# Editing an antibody Fv against a DUF1905 domain-containing protein

The target, a DUF1905 domain-containing protein from Propionibacteriales: MEDFSFTAELWQWEAQTTSSWFFVSLPADLADDLRMEAGPPRGFGSIRVEVVIGSSVWKTSVFPSDGTFVLPVKKPVRVKEGIDPGDTVEVSVRPIDD

The starting Fv, numbered sequentially along its heavy (H:) and light (L:) chains, with target residues left unprefixed: VH: QVQLQQSGAELVRPGTSVKISCKASGYKFTPFMMGWVKQRPGHGLEWIGDIEPGKGITNYNEKFKGKATLTADTSSSTAYMQLSSLTSEDSAVYFCATVAPEWSYWGQGTTLTVSS VL: DIQMTQSSSSFSVSLGDRTTITCKASEDIFDEVAWFQQKPGNAPRLLISGAENDLTGVPSRFSGSGSGKDYTLSITSLQTEDVATYYCQQQDHYPLTFGGGTKLEIK

Backbone model:
Amino acid sequence: MEDFSFTAELWQWEAQTTSSWFFVSLPADLADDLRMEAGPPRGFGSIRVEVVIGSSVWKTSVFPSDGTFVLPVKKPVRVKEGIDPGDTVEVSVRPIDD
Amino acid sequence: QVQLQQSGAELVRPGTSVKISCKASGYKFTPFMMGWVKQRPGHGLEWIGDIEPGKGITNYNEKFKGKATLTADTSSSTAYMQLSSLTSEDSAVYFCATVAPEWSYWGQGTTLTVSS
Amino acid sequence: DIQMTQSSSSFSVSLGDRTTITCKASEDIFDEVAWFQQKPGNAPRLLISGAENDLTGVPSRFSGSGSGKDYTLSITSLQTEDVATYYCQQQDHYPLTFGGGTKLEIK
């Protein structure tokens, strides 16, 4: 299993006041590599991954978005790592087979 | 404010086709998949398929392959579902819904009645 | 295809009580489950994304739990506005599938 490392901006989904979703987007070239390493797509075309941001390590899914993938970054991770929308984040993802 | 506004109710004859629209507003349309769901009275919910609007990539439930055709027009932020060769079994309420990354927004539903 | 089974088609529960609604998948779905609330004449509303991932703006009395094949939606301190039909959905494999629904009523 190969780790895919990148930097990306943390962004908040634009659905004002009603949205709690925060994402990083994978670079398009890494998205292609990720598709090649992953098995058949899961629901909504997603890929299961293990993610590392700073000291946080967790399992989640990345979802197709306009030619690449978006990675949800949940609140406990954002608080622990002290990251907010607009910040550049170092991210590592590794596809997992389950 | 995210809103999915579906086209109005349809009363049609068997053997015809219908195209249901789902207009999105309040968010950036192209990065997010749009899903379609069928609900008949006394039945649960059935996933029809989904579409990646920017790329036009679709996934269909095999049950609906040949029945449903999903398209999107990014310039108008509108998703479409065409249902063909209509029968009474196609009479239902049809919903569009945003799927990843936000899974909570649904259209109001479009009632389709197929009657001779 | 992954089947989602909600074993109870309906419950009657007293106001203020706690209840749970269960959903069993025919295969491991790795927490890729969502829970929806639907009231008559309305579209479904997302309550829970991921087995235990609570959404902002959903009352705290709703919570999800489970793993593997077995998932639950818990409602504490039941309110009158919670009268609805509740559906689980697996999002792990295509075709996406819903449970048959569980109707929650007030005694």

Every structure and binding effect described here is computed, not measured.

## H:E102→V + L:E32→R

What follows when one glutamate turns hydrophobic and another turns positive?

Result: The variant is predicted to bind more tightly and becomes the incumbent, the design that later edits build on. In CDR-H3, valine keeps the contact with W21, plausibly suiting that ring better than a carboxylate. In CDR-L1, L:E32 pairs with R48 and hydrogen-bonds to S61; arginine instead bonds to S46 and the G43 backbone and lies against F63. Neither edit is tested alone.

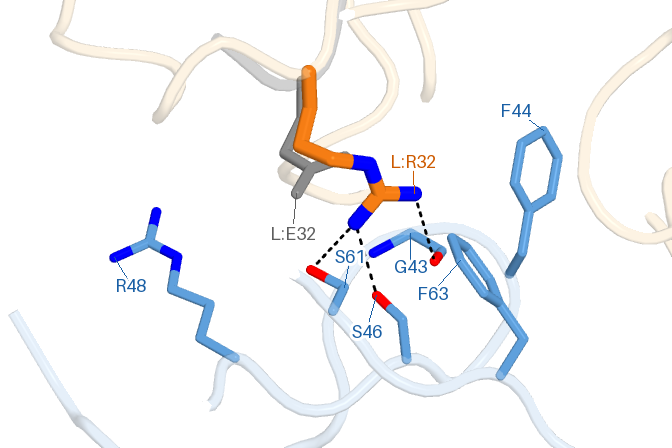
L:E32→R beside G43, S46, R48, S61 and F63, with the old side chain gray, the new one orange and the target blue. Each close-up shows one of several predicted models, with close polar atoms joined by dashes; a bond that most other predictions lack is treated as absent in the text.

## H:F32→A + H:W103→F

How does the interface respond to shrinking two aromatics?

Result: The pair is predicted to be harmless, and the incumbent stays. Alanine gives up the CDR-H1 contact with W13, while H:F103 reaches that ring, replacing a tryptophan with no lasting contact. One contact may offset the other.

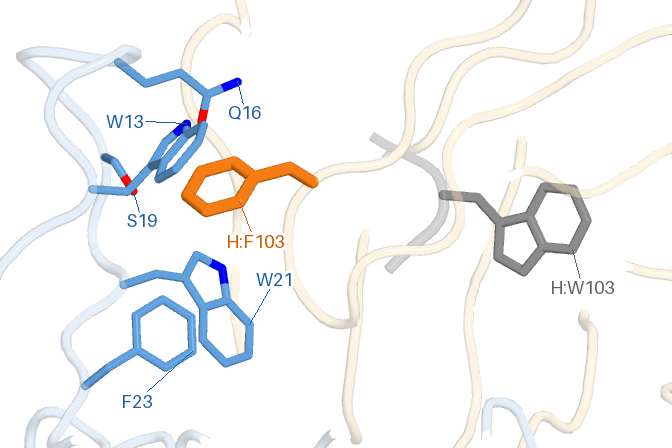
H:W103→F near W13, W21 and F23, with the old binder laid onto the new pose.

## H:K28→N + H:Y105→I

What comes of removing a CDR-H1 charge and a CDR-H3 ring?

Result: Predicted binding is about the same, so neither edit is kept. Asparagine loses the salt bridge from H:K28 to D66, while isoleucine meets W13, unlike the tyrosine it replaces. Added hydrophobic contact may balance the lost pairing.

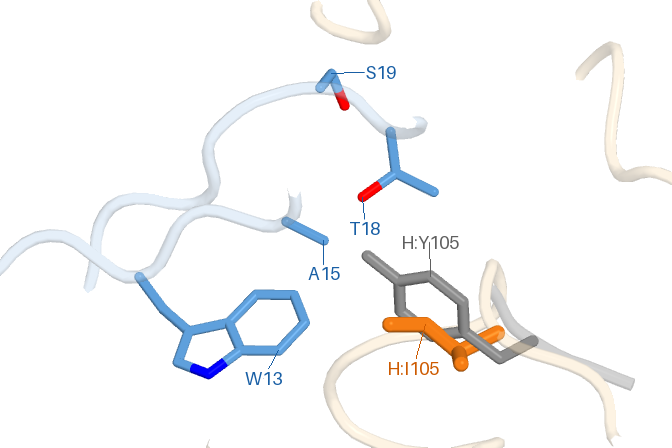
H:Y105→I near W13, A15, T18 and S19.

## H:F32→R + L:F30→G + L:Y94→R

Can arginines and a glycine stand in for three aromatics?

Result: Predicted binding is far weaker, and the edits are dropped. In the incumbent, H:F32 meets W13, L:F30 rests against R48, K59 and I96, and L:Y94 in CDR-L3 lies along R42 and G43, hydrogen-bonding to the F44 and G45 backbone. The variant has no reliable pose, though lost aromatic surface and positive charge near R42 are plausible causes.

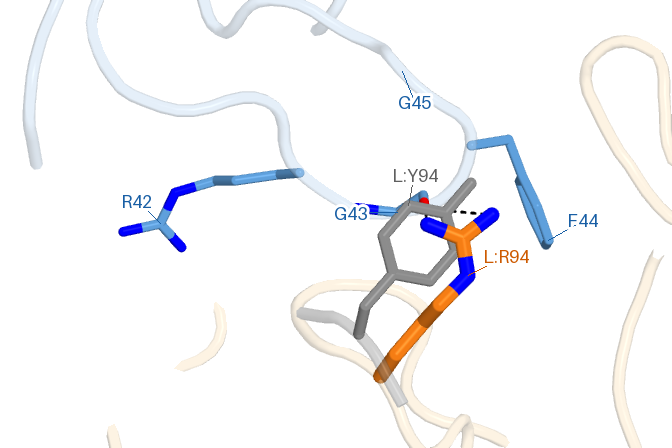
L:Y94→R beside R42, G43, F44 and G45.

## H:K28→L + L:F30→V

How do aliphatic side chains fare in both CDR1 loops?

Result: They are expected neither to help nor to hurt, and the incumbent stands. Leucine forfeits the D66 salt bridge, and the shorter valine keeps R48 but loses K59 and I96. Contacts gained elsewhere, from H:A100 to F44 and F63, may compensate.

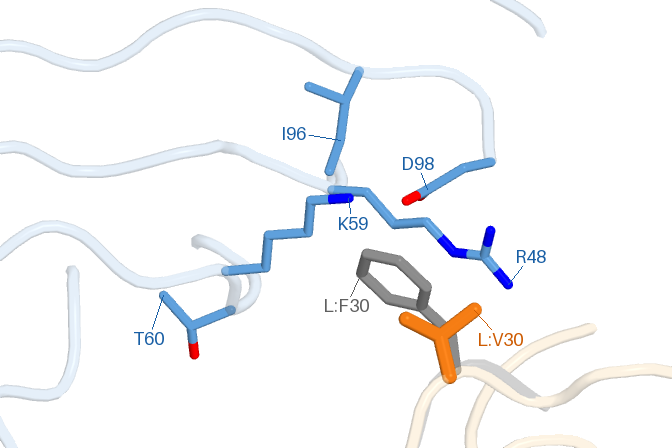
L:F30→V near R48, K59, I96 and D98.

## H:D50→W + H:S104→N + L:D92→E

What happens when three side chains grow at once?

Result: The combination is computed to be unfavorable and is discarded. Beforehand, H:D50 in CDR-H2 only grazes F44, H:S104 has no stable contact, and L:D92 pairs with R42 and R48 while its backbone bonds to G43. Tryptophan might crowd F44, or glutamate might shift the charge pairing, but without a dependable pose the cause stays open.

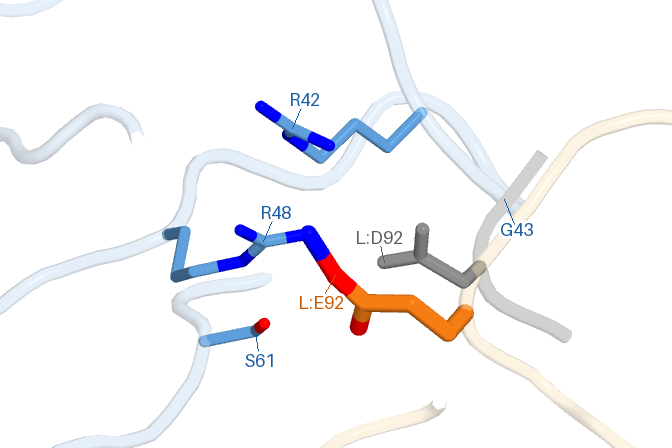
L:D92→E beside R42, G43, R48 and S61.

## H:V102→W + L:Q91→I

What does more hydrophobic surface in the CDR3 loops do?

Result: Predicted binding hardly moves, and the variant is set aside. Tryptophan adds F44 and F63 to valine's W21 contact, and L:I91 stays on F44 with a new backbone bond to G43. Meanwhile L:R32 loses its own G43 bond and L:F30 leaves K59 and I96, so gains and losses may cancel.

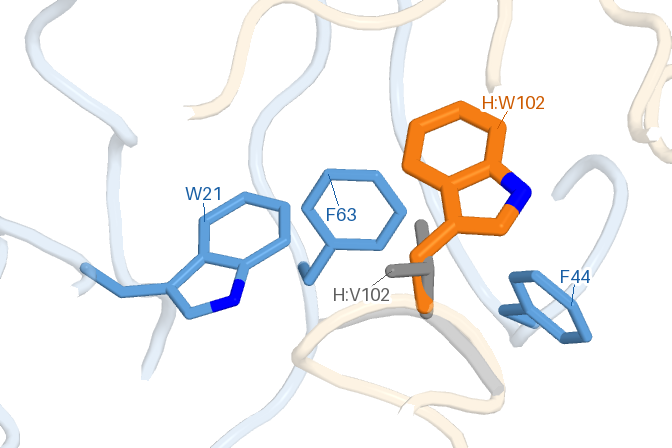
H:V102→W among W21, F44 and F63.

## H:W103→F + L:D31→E

What do two conservative swaps change?

Result: Both together are predicted to be harmless, leaving the incumbent in place. This time H:F103 finds F44, but neighboring H:V102 loses W21. L:31 holds no contact with either acid, so its side-chain length probably matters little.

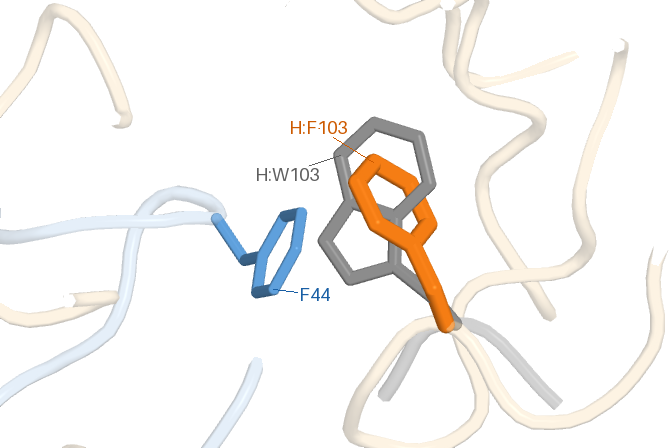
H:W103→F beside F44.

## L:D54→R + L:T56→N

How does CDR-L2 take a charge reversal and a polar swap?

Result: The change is computed to be neutral and is not kept. L:D54 brushes S20 and L:T56 rests on T18, whereas neither replacement holds a contact. These interactions appear to contribute little.

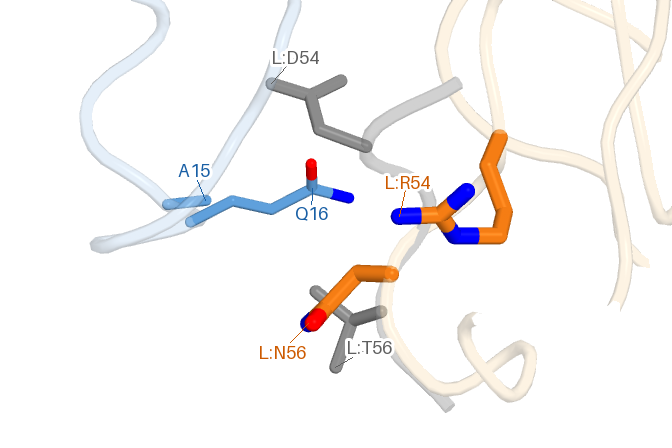
L:D54→R and L:T56→N near A15 and Q16, with the old binder laid onto the new pose.

## H:V99→R + L:D92→K

What follows from placing a positive charge in each CDR3?

Result: The variant is predicted to bind much more weakly and is dropped. Arginine replaces a valine that sits against F44, and lysine replaces the acidic partner of R42 and R48. No trustworthy pose emerges; charge against a hydrophobic ring and repulsion from the arginines are both reasonable suspects.

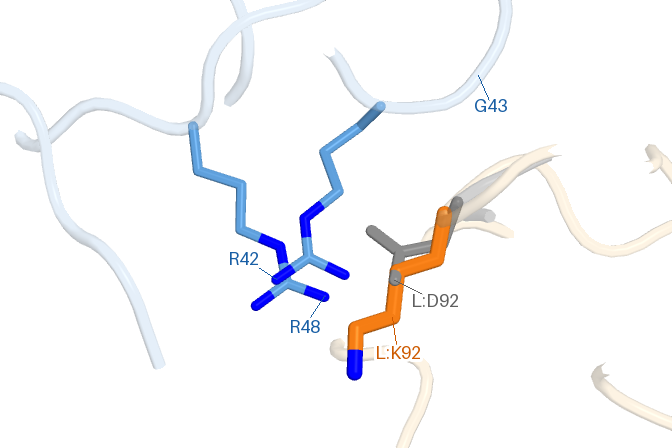
L:D92→K near R42, G43 and R48, with the variant laid onto the earlier design's pose.

## L:R32→V + L:L96→I

What if valine replaces the CDR-L1 arginine while a CDR-L3 leucine becomes its isomer?

Result: Predicted binding is essentially unchanged, and the incumbent remains. Valine merely skims S61, giving up arginine's contacts with G43, S46 and F63. L:I96 adds G43 to its F44 contact, and H:S104 gains a hydrogen bond to W21. The arginine seems dispensable in this setting.

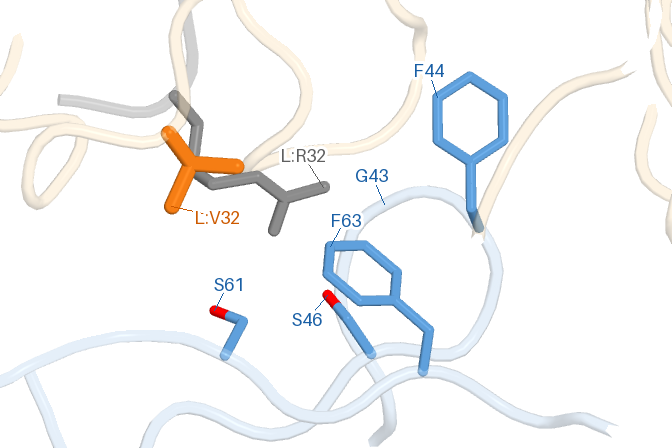
L:R32→V near G43, S46, S61 and F63.

## H:P31→K + H:M33→I + L:F30→H

How do lysine and isoleucine in CDR-H1 combine with histidine in CDR-L1?

Result: Predicted binding is much stronger, and this variant becomes the incumbent. Where proline simply touches D66, H:K31 forms a salt bridge with it, lies against W11 and bonds through its backbone to S65. Neighboring H:T30 gains hydrogen bonds to D66. Isoleucine retains methionine's F44 contact, and histidine keeps R48 while exchanging K59 and I96 for D98. The network around D66 is an appealing explanation, but no edit is isolated.

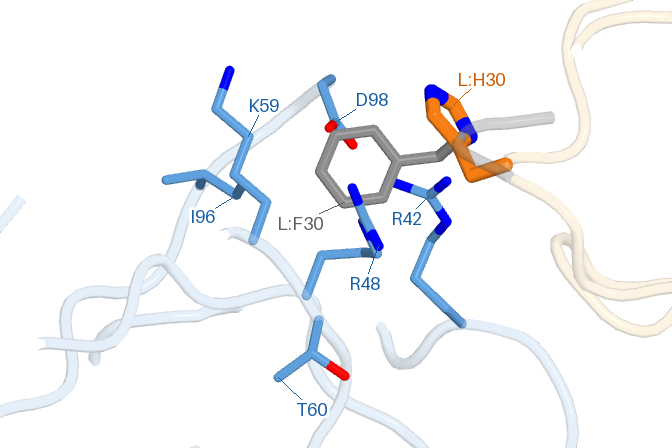
L:F30→H near R48, K59, I96 and D98.

## L:H30→L + L:R32→Q

What do leucine and glutamine make of these CDR-L1 sites?

Result: They are expected to hurt badly and are discarded. Leucine keeps R48 but trades D98 for K59 and T60. Glutamine loses the S46 hydrogen bond and scarcely reaches F63, and elsewhere H:K55 approaches the like-charged R35. Since valine is tolerated at each site in earlier variants, these contacts do not fully explain the drop.

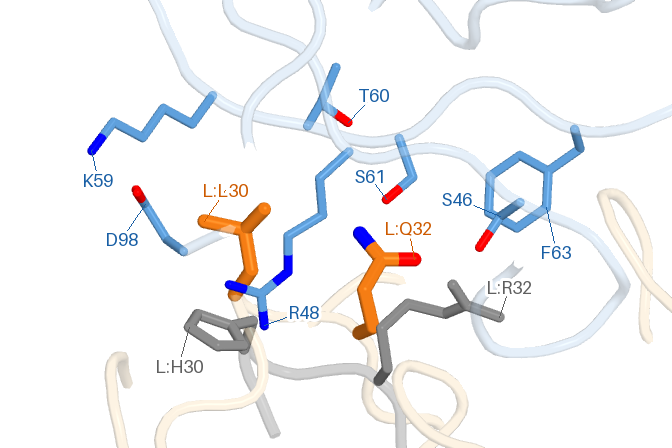
L:H30→L and L:R32→Q near S46, R48, K59, T60, F63 and D98.

## L:D54→L + L:T56→S

How does CDR-L2 respond to losing an acid and a methyl group?

Result: The edits are predicted to be harmless and are not adopted. Leucine just reaches S19, where aspartate has no firm contact. Serine settles on T18, whereas threonine only skirts Q16 through S19. This edge again looks permissive.

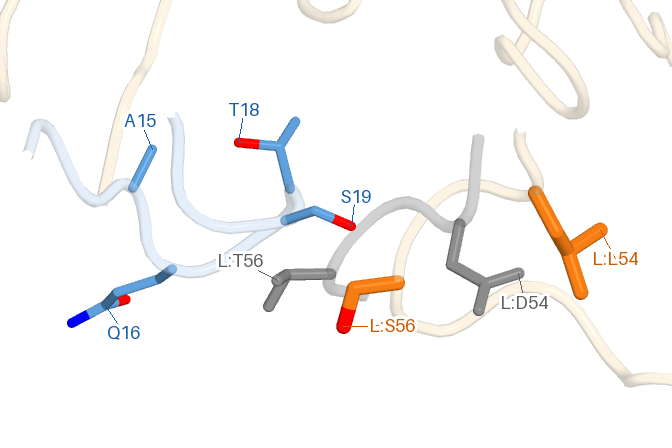
L:D54→L and L:T56→S near A15, Q16, T18 and S19.

## H:A100→I + H:W103→F

What happens when one CDR-H3 side chain grows and another shrinks?

Result: The pair is predicted to be helpful and gives the next incumbent. Alanine hardly reaches W13, but isoleucine fits against it and makes a backbone hydrogen bond to W21. H:103 contacts F44 with either ring. The gain comes despite H:T30 losing its D66 bonds. H:W103→F appears in earlier neutral variants, which points toward isoleucine, though the background differs and neither edit is tested alone.

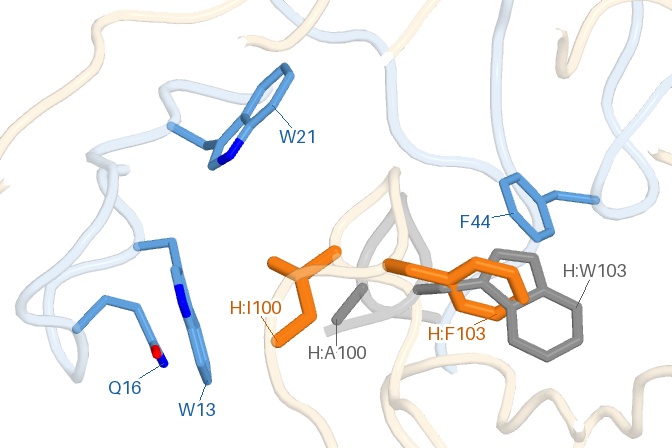
H:A100→I and H:W103→F among W13, Q16, W21 and F44.

## H:F32→A + L:Q91→N

What comes of trimming side chains that face W13 and F44?

Result: Predicted binding holds level, so the incumbent stays. Alanine again loses W13, but H:K31 now reaches it and H:T30 regains its D66 bonds, perhaps making up the difference. Asparagine keeps glutamine's contact with F44.

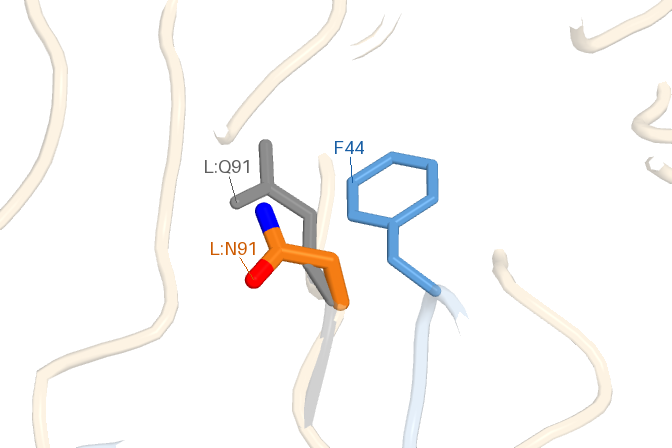
L:Q91→N beside F44.

## H:I33→Y + H:D50→F + H:Y105→V

How does the heavy chain fare with two rings added and one removed?

Result: The set is predicted to be harmful and is dropped. Tyrosine keeps isoleucine's P64 contact but loses F44, which H:F50 now meets more fully than aspartate does. H:V105 retains only a glancing contact with Q16. Both variants with an aromatic at H:50 have weaker predicted binding, hinting at crowding, but each carries other edits.

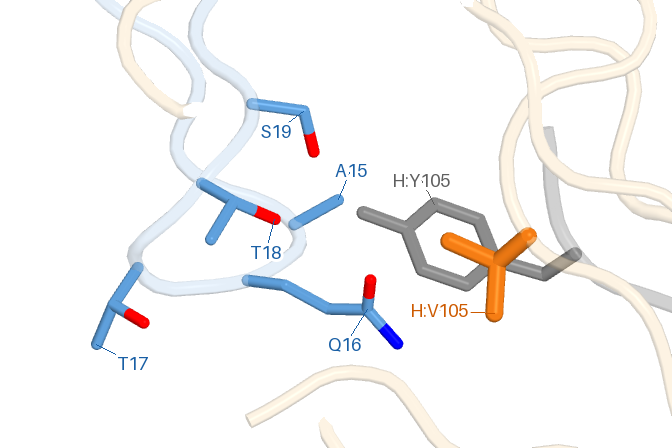
H:Y105→V near A15, Q16, T17, T18 and S19.

## L:N53→W + L:D92→Q

What is the effect of a CDR-L2 tryptophan and an uncharged L:92?

Result: The variant is computed to be neutral and is not carried forward. Neither residue at L:53 engages the target. Glutamine loses the salt bridge and backbone bond to R42 but preserves the backbone bond to G43, while L:R32 regains its G43 bond. The negative charge therefore appears optional here.

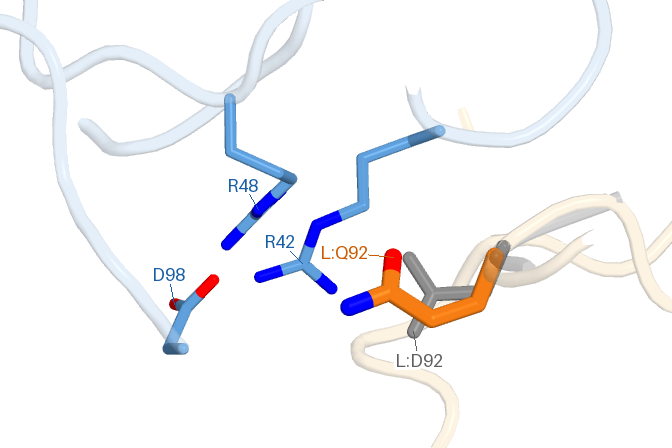
L:D92→Q near R42, R48 and D98.

## What the predictions favor

The best design carries H:P31→K + H:M33→I + H:A100→I + H:E102→V + H:W103→F + L:F30→H + L:E32→R. It is predicted to bind far more tightly than the start, with a confidently modelled interface.

Its sequence: VH: QVQLQQSGAELVRPGTSVKISCKASGYKFTKFIMGWVKQRPGHGLEWIGDIEPGKGITNYNEKFKGKATLTADTSSSTAYMQLSSLTSEDSAVYFCATVIPVFSYWGQGTTLTVSS VL: DIQMTQSSSSFSVSLGDRTTITCKASEDIHDRVAWFQQKPGNAPRLLISGAENDLTGVPSRFSGSGSGKDYTLSITSLQTEDVATYYCQQQDHYPLTFGGGTKLEIK

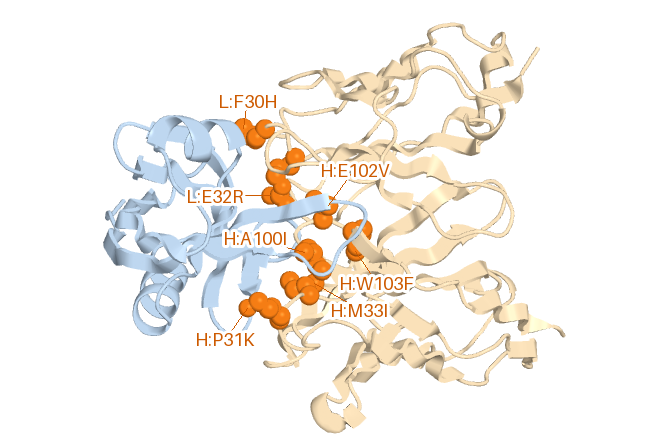
The whole final complex, with the target pale blue, the binder pale orange and side chains that differ from the start as orange spheres.

The predictions favor hydrophobic cover for the target's aromatics: H:I33, H:V99, H:F103 and L:L96 around F44, H:I100 against W13, and H:P101 against W21, F23 and F63. Around these, they favor lysine at H:31 facing D66, L:Y94 along R42 through G45, and an L:92 backbone bonded to G43, with aspartate or glutamine as its side chain. L:H30 and L:R32 suit the polar patch around S46, R48 and D98, whereas H:28 and CDR-L2 tolerate variety.

The changes to avoid, all seen only in combinations, are positive charge at H:32, H:99, L:92 or L:94, aromatic bulk at H:33 or H:50, and leucine at L:30 paired with glutamine at L:32.